Mutations in a minibinder designed against ribosomal protein uS8m

The target was uS8m from Saccharomycetales, a protein of the small subunit of the mitochondrial ribosome.

Target sequence: MPLLHASNLCAHLQNVARVGRPLTSIPHNKLNLQIALGLYREGFLSGVQRGDIYGPDAVYTETTPQNVASRRLWIELKYRQNQPVLNSLKLVSKPSRRMVLTTEELRQLQLGRKVKFVNPPKIGEVILIKTPGKDGNVIDLNEACRRFLGGEVILRAS

The starting design was a helical minibinder of 81 residues: GEREELLEAVLELIRRAREFRESGSEEDEREFEDLFFEYMDRFPSAEAEIVFIDIYQWMVDDKENRRERIRRHLRQLRERQ

In silico complex, binder last:
């Protein structure tokens, strides 16, 4: 479980947003892609692109470098009136304490109740849940509740 | 062969993205996402990944530059058949 990598992702993106940079990269793996696309769906990011350590891939037909070994996900942060839309990004489930909640527990969070060590979402805050199983995905708290799914509370973004 | 399968996958993802945009339903979005990640696993090449991610983002946020990139992808895939 790459929760240690998700911790680094959260710290990195928050630092980049704080200094106002428009573009940065994170390691390319399935969980990071699911998190990045989840944040993109919720409107925190302007774009997600494949690339290498030097930058996003510019022209995919030109030397798609036939299986480039080191892959990165390039994240375009969104800004409004010179302020980052992604203001805070915090890991909830940590390697030392995994926060896996049942469907009912997630519903209690949605209703505004603290569950175990997880505070309910603040106004405008998005909580991302990693659903279990081979075909699991990263979805927001409201979707998890609508689908009657439990899962691991990965992070919260605001 | 493999190029034909990729073109078919790209066209299917585009079709599913259009279905979601027309319906707005969470079920259509979920079906698209399930297929997207299945295709990411099935077509691991850099070319495929670039196209699939562009389609995903176009599904979420329909902009002219994203539509142009997708048209370019399709043209290139069709020309290589």
């Amino acid at each position: 479980m790459p929760l240690l990598h998700a911790s680094n992702l959260c710290a990195h993106l928050q630092n980049v947003a704080r200094v106002g940079r428009p573009l940065t990269s994170i390691p390319h793996n399935k969980l990071n892609l699911q998190i990045a696309l989840g944040l993109y769906r919720e409107g925190f990011l302007s774009g997600v692109q494949r690339g290498d350590i030097y930058g996003p891939d510019a022209v995919y037909t030109e030397t798609t470098p036939q299986n480039v070994a080191s892959r990165r996900l390039w994240i375009e942060l969104k800004y409004r009136q010179n302020q980052p839309v992604l203001n805070s990004l915090k890991l909830v489930s940590k390697p030392s304490r995994r926060m896996v909640l049942t469907t009912e527990e997630l519903r209690q969070l949605q209703l505004g109740r603290k569950v175990k060590f997880v505070n309910p979402p603040k106004i405008g805050e998005v909580i991302l849940i990693k659903t279990p199983g081979k075909d699991g995905n990263v979805i927001d708290l409201n979707e998890a509740c609508r689908r009657f799914l439990g899962g691991e509370v990965i992070l919260r973004a605001s | 062969g493999e190029r034909e399968e990729l073109l078919e996958a790209v066209l299917e993802l585009i079709r599913r993205a259009r279905e979601f945009r027309e319906s707005g339903s969470e079920e259509d979005e979920r079906e698209f996402e399930d297929l997207f990640f299945e295709y990411m696993d099935r077509f691991p090449s850099a070319e495929a990944e670039i196209v699939f991610i562009d389609i995903y983002q176009w599904m979420v946020d329909d902009k002219e530059n994203r539509r142009e990139r997708i048209r370019r992808h399709l043209r290139q895939l069709r020309e290589r058949q």

The site on the target included a helix bearing Lys30, Leu33, Gln34, Leu37, Tyr40 and Arg41, and a strand running from Gly47 to Arg50. It extended to the stretch from Asp57 to Thr63 and to another helix carrying Glu143, Arg146 and Arg147. All structures and binding outcomes were computed, and none was measured. Each step mutated the working design, meaning the best design up to that point.

Step 1 made Gln76Arg in the binder's fourth helix, where the glutamine rested against target Tyr60. The mutation seemed inconsequential for predicted binding and was not kept. Arginine stayed against Tyr60 and added a hydrogen bond to it, perhaps worth little in competition with water.

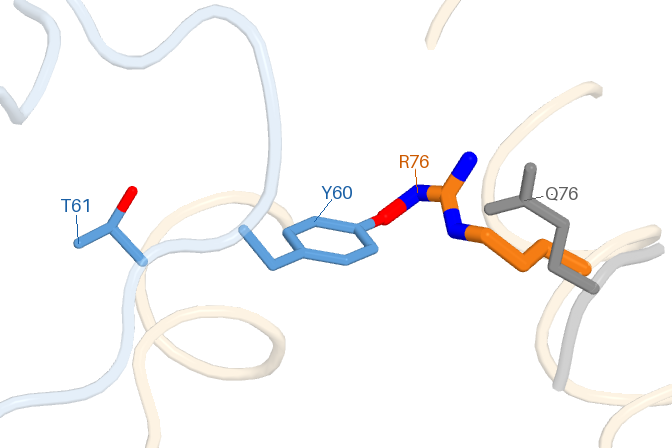
Gln76Arg near target Tyr60 and Thr61, with the old side chain gray, the new one orange and target residues blue. In every panel, a dashed line is a polar contact in that particular model; the text follows the consensus of the predictions, so the two can differ.

Step 2 made Tyr56Ile in the binder's third helix, where the ring lay against target Leu37 and Arg41. With this mutation, the binder was predicted to grip the target far worse, and tyrosine was retained. The variant could not be placed reliably on the target. A short, branched side chain probably could not fill the ring's space.

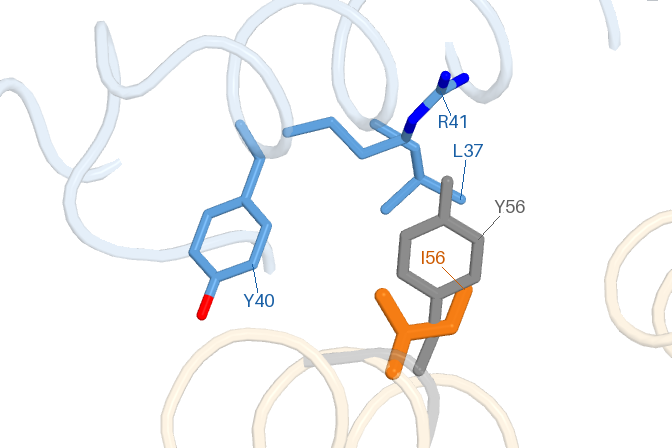
Tyr56Ile laid onto the earlier pose, with target Leu37, Tyr40 and Arg41.

Step 3 made Glu33Gly in the binder's second helix, where the glutamate formed a salt bridge with target Arg41 and a hydrogen bond with Asn137. Under this mutation, computed affinity moved downward, and it was discarded. Glycine made no stable contact, and binder Val60 came away from Arg41. Both the missing side chain and glycine's tendency to loosen helices may have contributed.

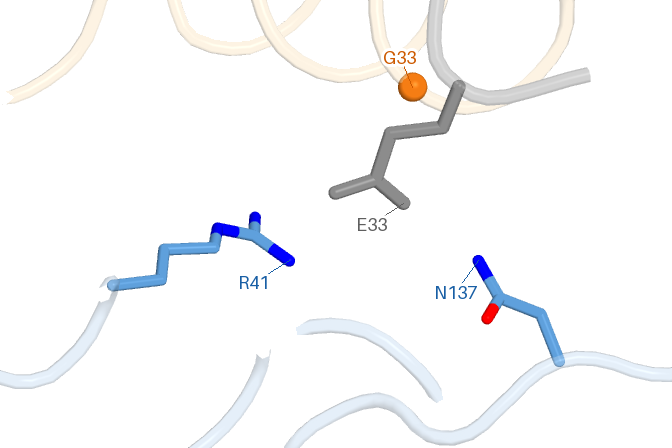
Glu33Gly with target Arg41 and Asn137.

Step 4 combined Phe37His and Glu47Phe. The phenylalanine had covered target Leu33 and Gln34, while the glutamate had no consistent partner. Once both were made, the modelled interaction was undermined, and neither was kept. His37 hydrogen-bonded to target Asn137 instead, and Phe47 met target Tyr60. Uncovering Leu33 was a plausible cost, although the two effects were not separated.

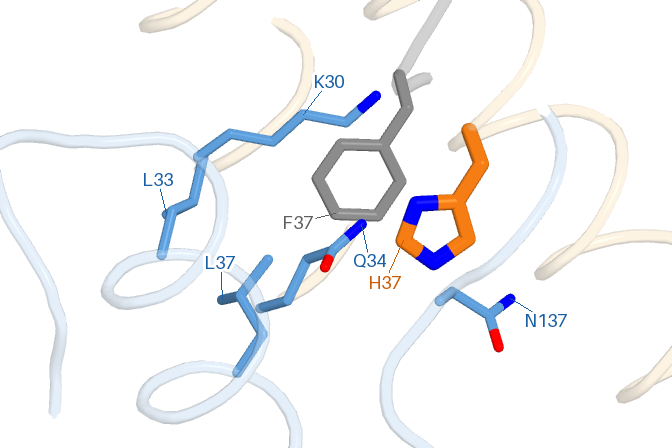
Phe37His with target Leu33, Gln34 and Asn137.

Step 5 made Ala46Asp, at a third-helix residue touching target Arg50. With aspartate there, the binder was expected to bind worse, so alanine stayed. Asp46 gained a salt bridge to Arg50 and a hydrogen bond to target Thr63, but binder Glu29 and Tyr56 lost contacts with target Arg41. The local gain may have come at the expense of fit elsewhere.

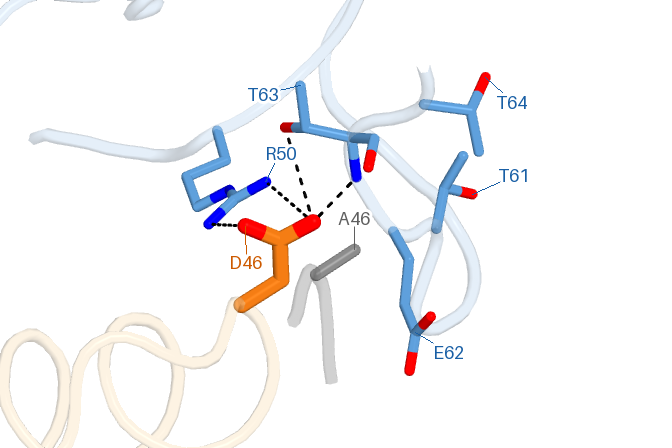
Ala46Asp with target Arg50 and Thr63.

Step 6 made Gln57Glu. The glutamine sat against target Tyr40, Gly47 and Val48 and hydrogen-bonded to the Val48 backbone. The mutation appeared unfavorable to predicted binding and was dropped. Glutamate kept the same contacts, so these did not explain the result. One possibility was the cost of partly burying a charge beside the target backbone.

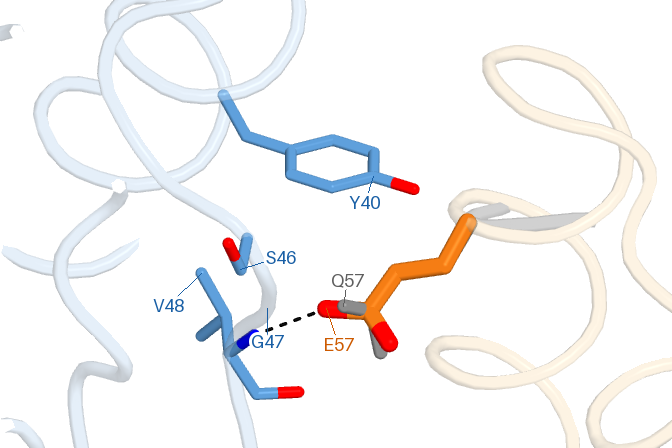
Gln57Glu with target Tyr40, Gly47 and Val48.

Step 7 made Glu47Arg, reversing the charge of a binder residue with no regular target partner. The binder gripped the target about equally well in the prediction, and the working design was unchanged. Arg47 reached target Tyr60, while binder Glu29 lost its salt bridge to target Arg41, so small gains and losses may have cancelled.

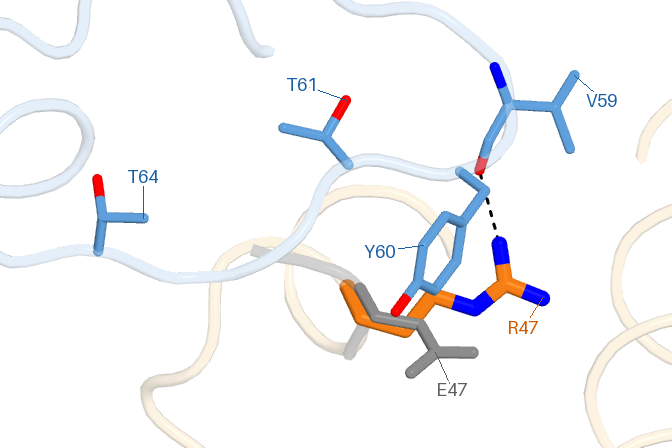
Glu47Arg with target Val59, Tyr60 and Thr61.

Step 8 made Glu33Arg, replacing the glutamate that engaged target Arg41 and Asn137. Predicted affinity moved upward, and the mutation entered the working design. Arg33 formed a salt bridge with target Glu143, despite lying near the positive Arg147. The long side chain apparently found a useful new partner while binder Glu29 continued to pair with Arg41.

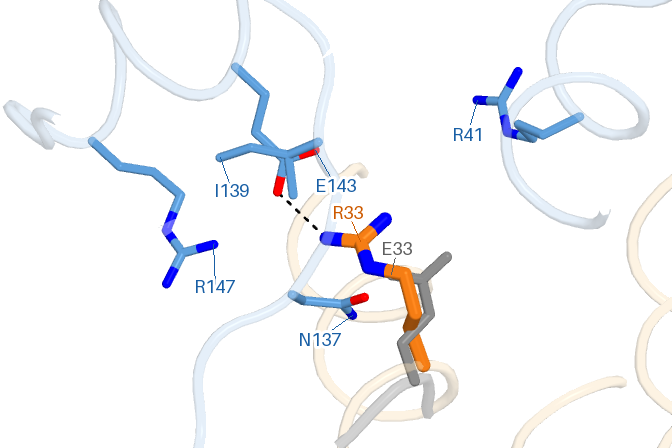
Glu33Arg with target Arg41, Asn137, Glu143 and Arg147.

Step 9 paired Arg66Lys with Arg72Ala in the fourth helix. Arg66 had hydrogen-bonded to the backbone of target Ser46, and Arg72 had leaned on target Val59. Once these were made, the computed interaction was strengthened, and both were carried forward. Lys66 had no lasting contact and Ala72 only grazed Val59, so the contacts left the gain unexplained.

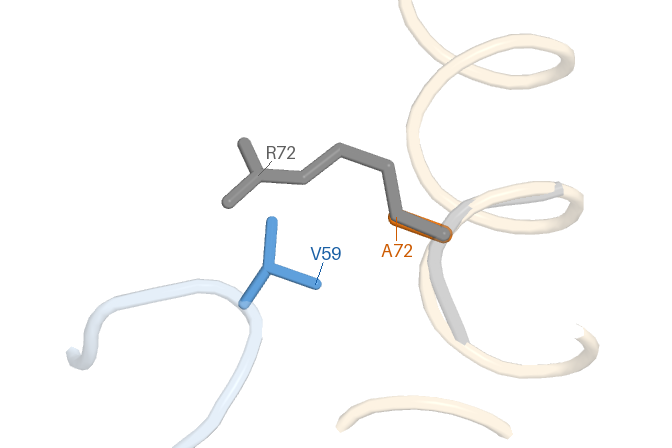
Arg72Ala with target Val59.

Step 10 combined Met40Tyr and Ile50Asn. The methionine had brushed target His28 and Leu33, and the isoleucine had lain against target Arg50 and Asp57. With both in place, the binder was predicted to bind better, and they joined the working design. The new tyrosine packed against His28 and Leu33 and hydrogen-bonded to His28, while Asn50 kept both neighbors and hydrogen-bonded to Asp57. Fuller packing, a polar match to a charged patch, or both could have been responsible.

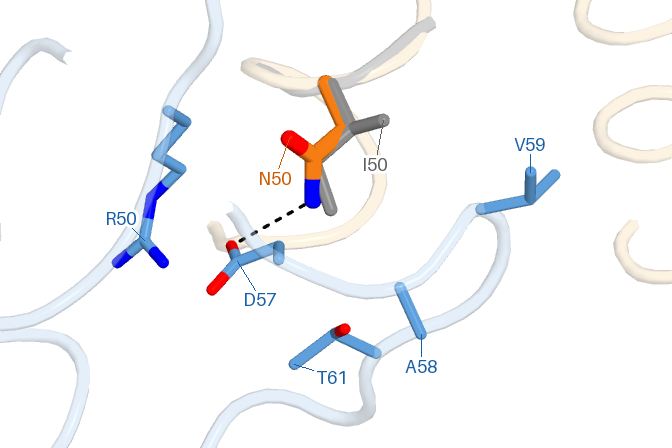
Ile50Asn with target Arg50 and Asp57.

Step 11 made Phe37Ala and Asp41Val. The ring now contacted target Lys30, Leu33, Gln34 and Asn137, and the aspartate formed a salt bridge with Lys30. The pair seemed highly unfavorable to predicted binding and was rejected. No dependable bound arrangement emerged, possibly because the second helix had lost a broad packing surface and a charge pair together.

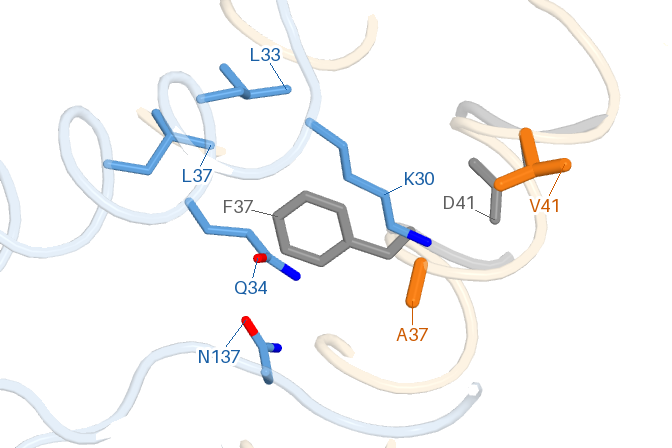
Phe37Ala and Asp41Val laid onto the earlier pose, with target Lys30, Leu33 and Gln34.

Step 12 made Glu47Lys and Asp61Glu. By now binder Glu47 lay against target Glu62 and hydrogen-bonded to the side chain and backbone of Thr63, whereas Asp61 scarcely reached target Tyr40. The modelled grip was far worse, and neither mutation was kept. Lys47 instead made backbone hydrogen bonds to target His28 and Arg50, and Glu61 remained peripheral. Losing the Thr63 bonds, which had not yet formed when arginine was tolerated at position 47, was a possible cause.

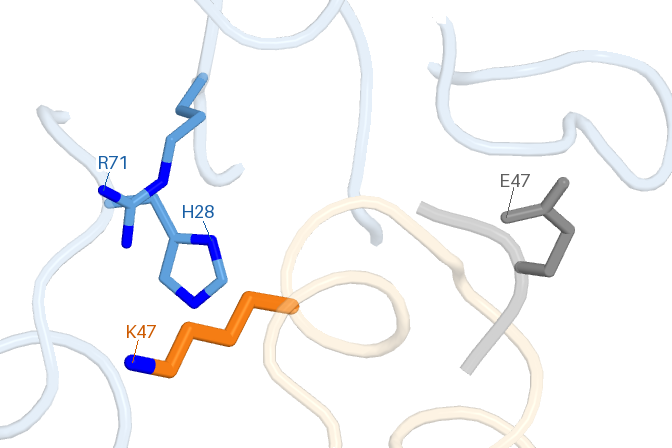
Glu47Lys with target His28 and Arg71, the old binder laid onto the new pose.

Step 13 combined Arg33Tyr and Phe37Leu, replacing the partner of target Glu143 and the ring over target Leu33 and its neighbors. Computed affinity hardly moved, and the working design stood. Tyr33 packed against target Ile139 and hydrogen-bonded to Gln34 and the Val138 backbone. The new leucine kept the ring's contacts except Leu33. The tyrosine's interactions may have offset what was lost.

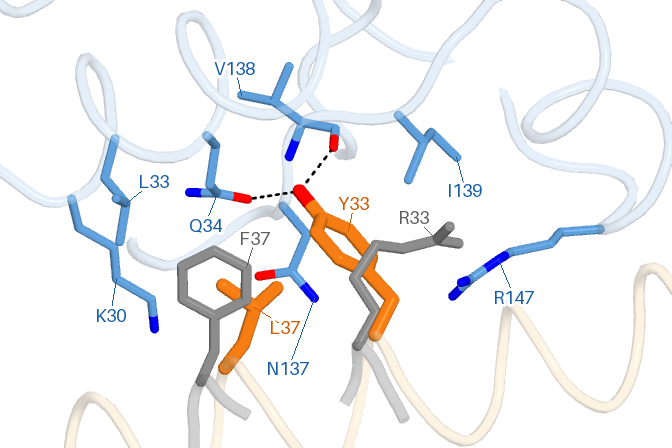
Arg33Tyr and Phe37Leu with target Leu33, Gln34, Val138 and Ile139.

Step 14 made Ile53Leu in the third helix, where the isoleucine touched target Leu33 and Val48. The predicted interaction was preserved at about its previous level, and the mutation was not adopted. Leu53 met target Leu37, Gln49 and Arg50 instead, suggesting that this surface could accommodate a similar hydrophobic side chain in more than one way.

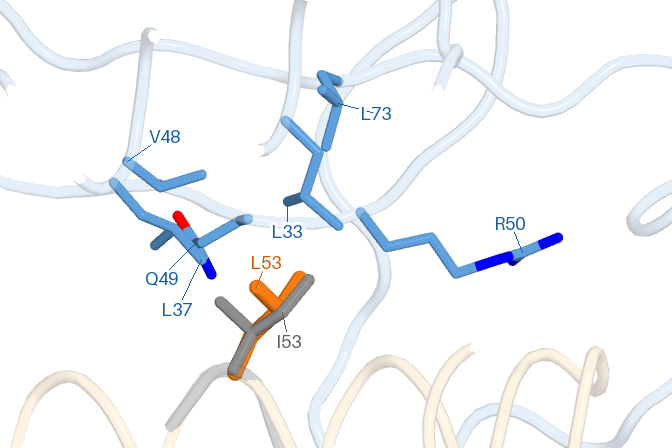
Ile53Leu with target Leu33, Leu37, Val48, Gln49 and Arg50.

Step 15 made Phe36Ser and Pro44Leu. The phenylalanine had covered target Leu33 and Leu37, and the loop proline had lightly touched target Val68. The resulting binder was expected to bind far worse and was set aside. Neither new residue held a target contact, and binder Glu47 lost its bonds to target Thr63. Lost hydrophobic packing was a likely cause, though an altered loop could also have contributed.

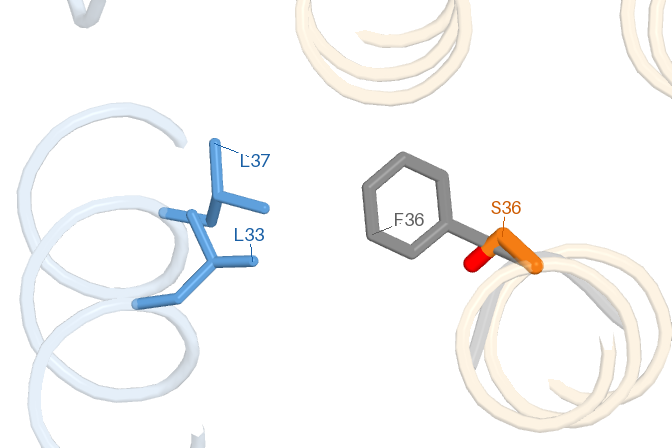
Phe36Ser with target Leu33 and Leu37.

Step 16 paired Glu49Asp with Asn50Tyr. Glu49 had formed salt bridges with target Arg50 and Arg71, and Asn50 had hydrogen-bonded to target Asp57. Together they appeared strongly unfavorable to computed binding and were discarded. Asp49 touched target His28 and Arg50 but made neither bridge, and Tyr50 traded the Asp57 bond for one to the target Val59 backbone. The acid may have been too short, or the ring too bulky.

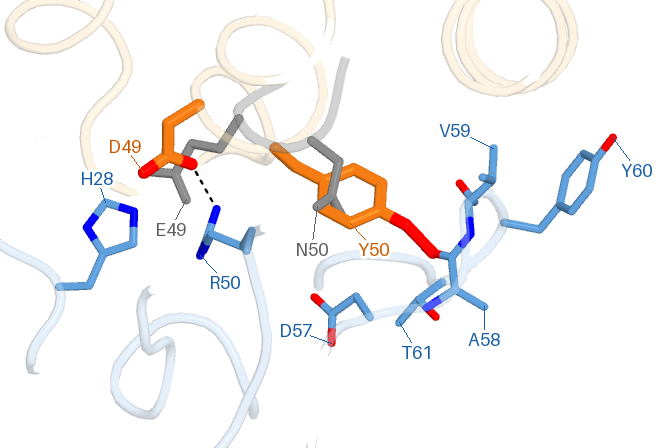
Glu49Asp and Asn50Tyr with target His28, Arg50, Asp57 and Val59.

Step 17 made Phe37Val and Glu49Lys, changing the ring over target Leu33 and the acid paired with target Arg50 and Arg71. With these mutations, the binder was predicted to hold the target far less well, and both were dropped. Its position on the target became uncertain. Lysine would probably repel the arginines and valine cover less surface, but their shares of the loss were unknown.

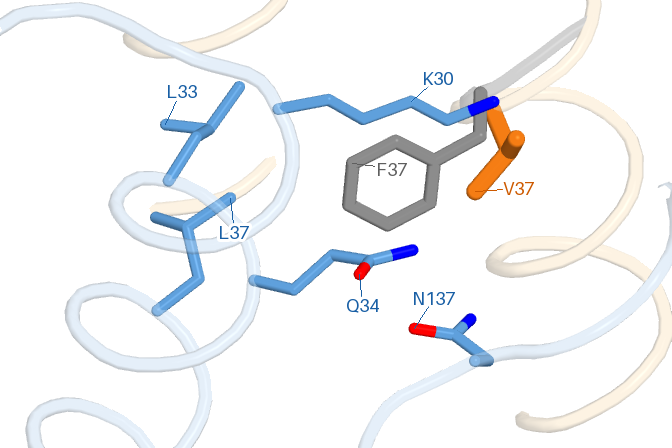
Phe37Val laid onto the earlier pose, with target Lys30, Leu33 and Gln34.

Step 18 made Tyr56Leu, where the tyrosine rested on target Leu37. Modelled affinity moved sharply downward, and tyrosine stayed. The binder settled in a different orientation, with Leu56 against target Tyr40. Together with the isoleucine result, this suggested that position 56 needed the ring's size or shape as well as hydrophobicity.

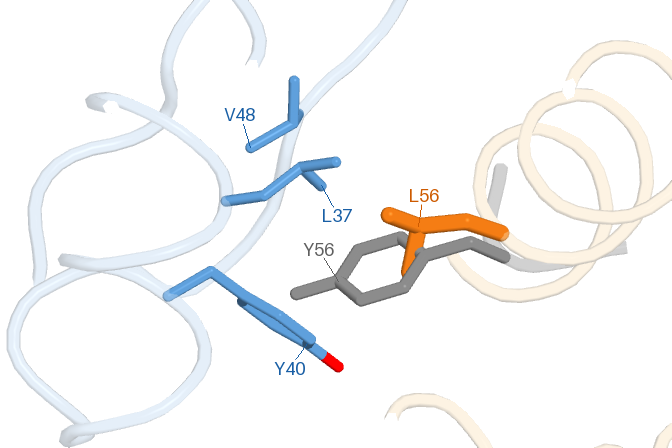
Tyr56Leu with target Leu37, Tyr40 and Val48, the old binder laid onto the new pose.

Step 19 combined Arg18Glu and Gln57Leu. Arg18, in the first helix, had no persistent target contact, while Gln57 touched target Tyr40 and hydrogen-bonded to the Val48 backbone. Once both were made, the predicted interaction was severely undermined, and neither was kept. Glu18 stayed off the target, and Leu57 preserved the packing but lost the Val48 bond. That loss plausibly mattered, although an effect of Glu18 on the binder itself was not excluded.

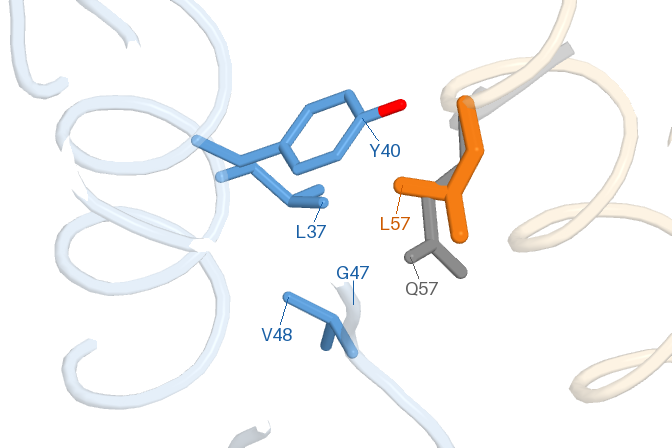
Gln57Leu with target Tyr40, Gly47 and Val48.

The best design overall was the one reached in step 10, carrying Glu33Arg, Met40Tyr, Ile50Asn, Arg66Lys and Arg72Ala. It was predicted to bind far better than the starting design.

Final sequence: GEREELLEAVLELIRRAREFRESGSEEDEREFRDLFFEYYDRFPSAEAENVFIDIYQWMVDDKENKRERIRAHLRQLRERQ

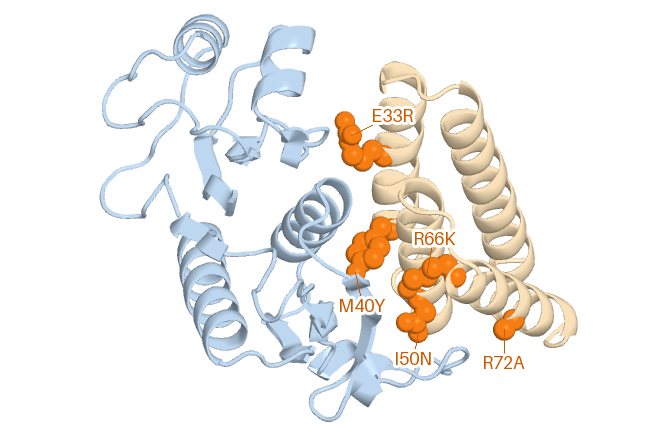
The final complex, with the target pale blue, the binder pale orange and side chains that differ from the start as orange spheres.

The predictions favored an interface carried by the binder's second and third helices, with large hydrophobic side chains over target Leu33 and Leu37. Binder Tyr56 was the clearest case, since neither aliphatic replacement served, while support for Phe36 and Phe37 came only from paired mutations. Leucine was tolerated at binder position 53, and at 37 alongside Tyr33.

Around this core, the predictions favored polar side chains matched in reach and charge to the target: Arg33 for target Glu143, Asp41 for Lys30, Glu47 for Thr63, Glu49 for Arg50 and Arg71, and a neutral Gln57 for the Val48 backbone. Of these, only the preferences at 33 and 57 were isolated by single mutations. Binder Tyr40 and Asn50 were favored as a pair, as were Lys66 and Ala72. The predictions argued against glycine at 33, aspartate at 46 and glutamate at 57, and against combinations that put small or polar residues at 36 or 37, shortened or reversed the acid at 49, or broke the bonds to target Thr63.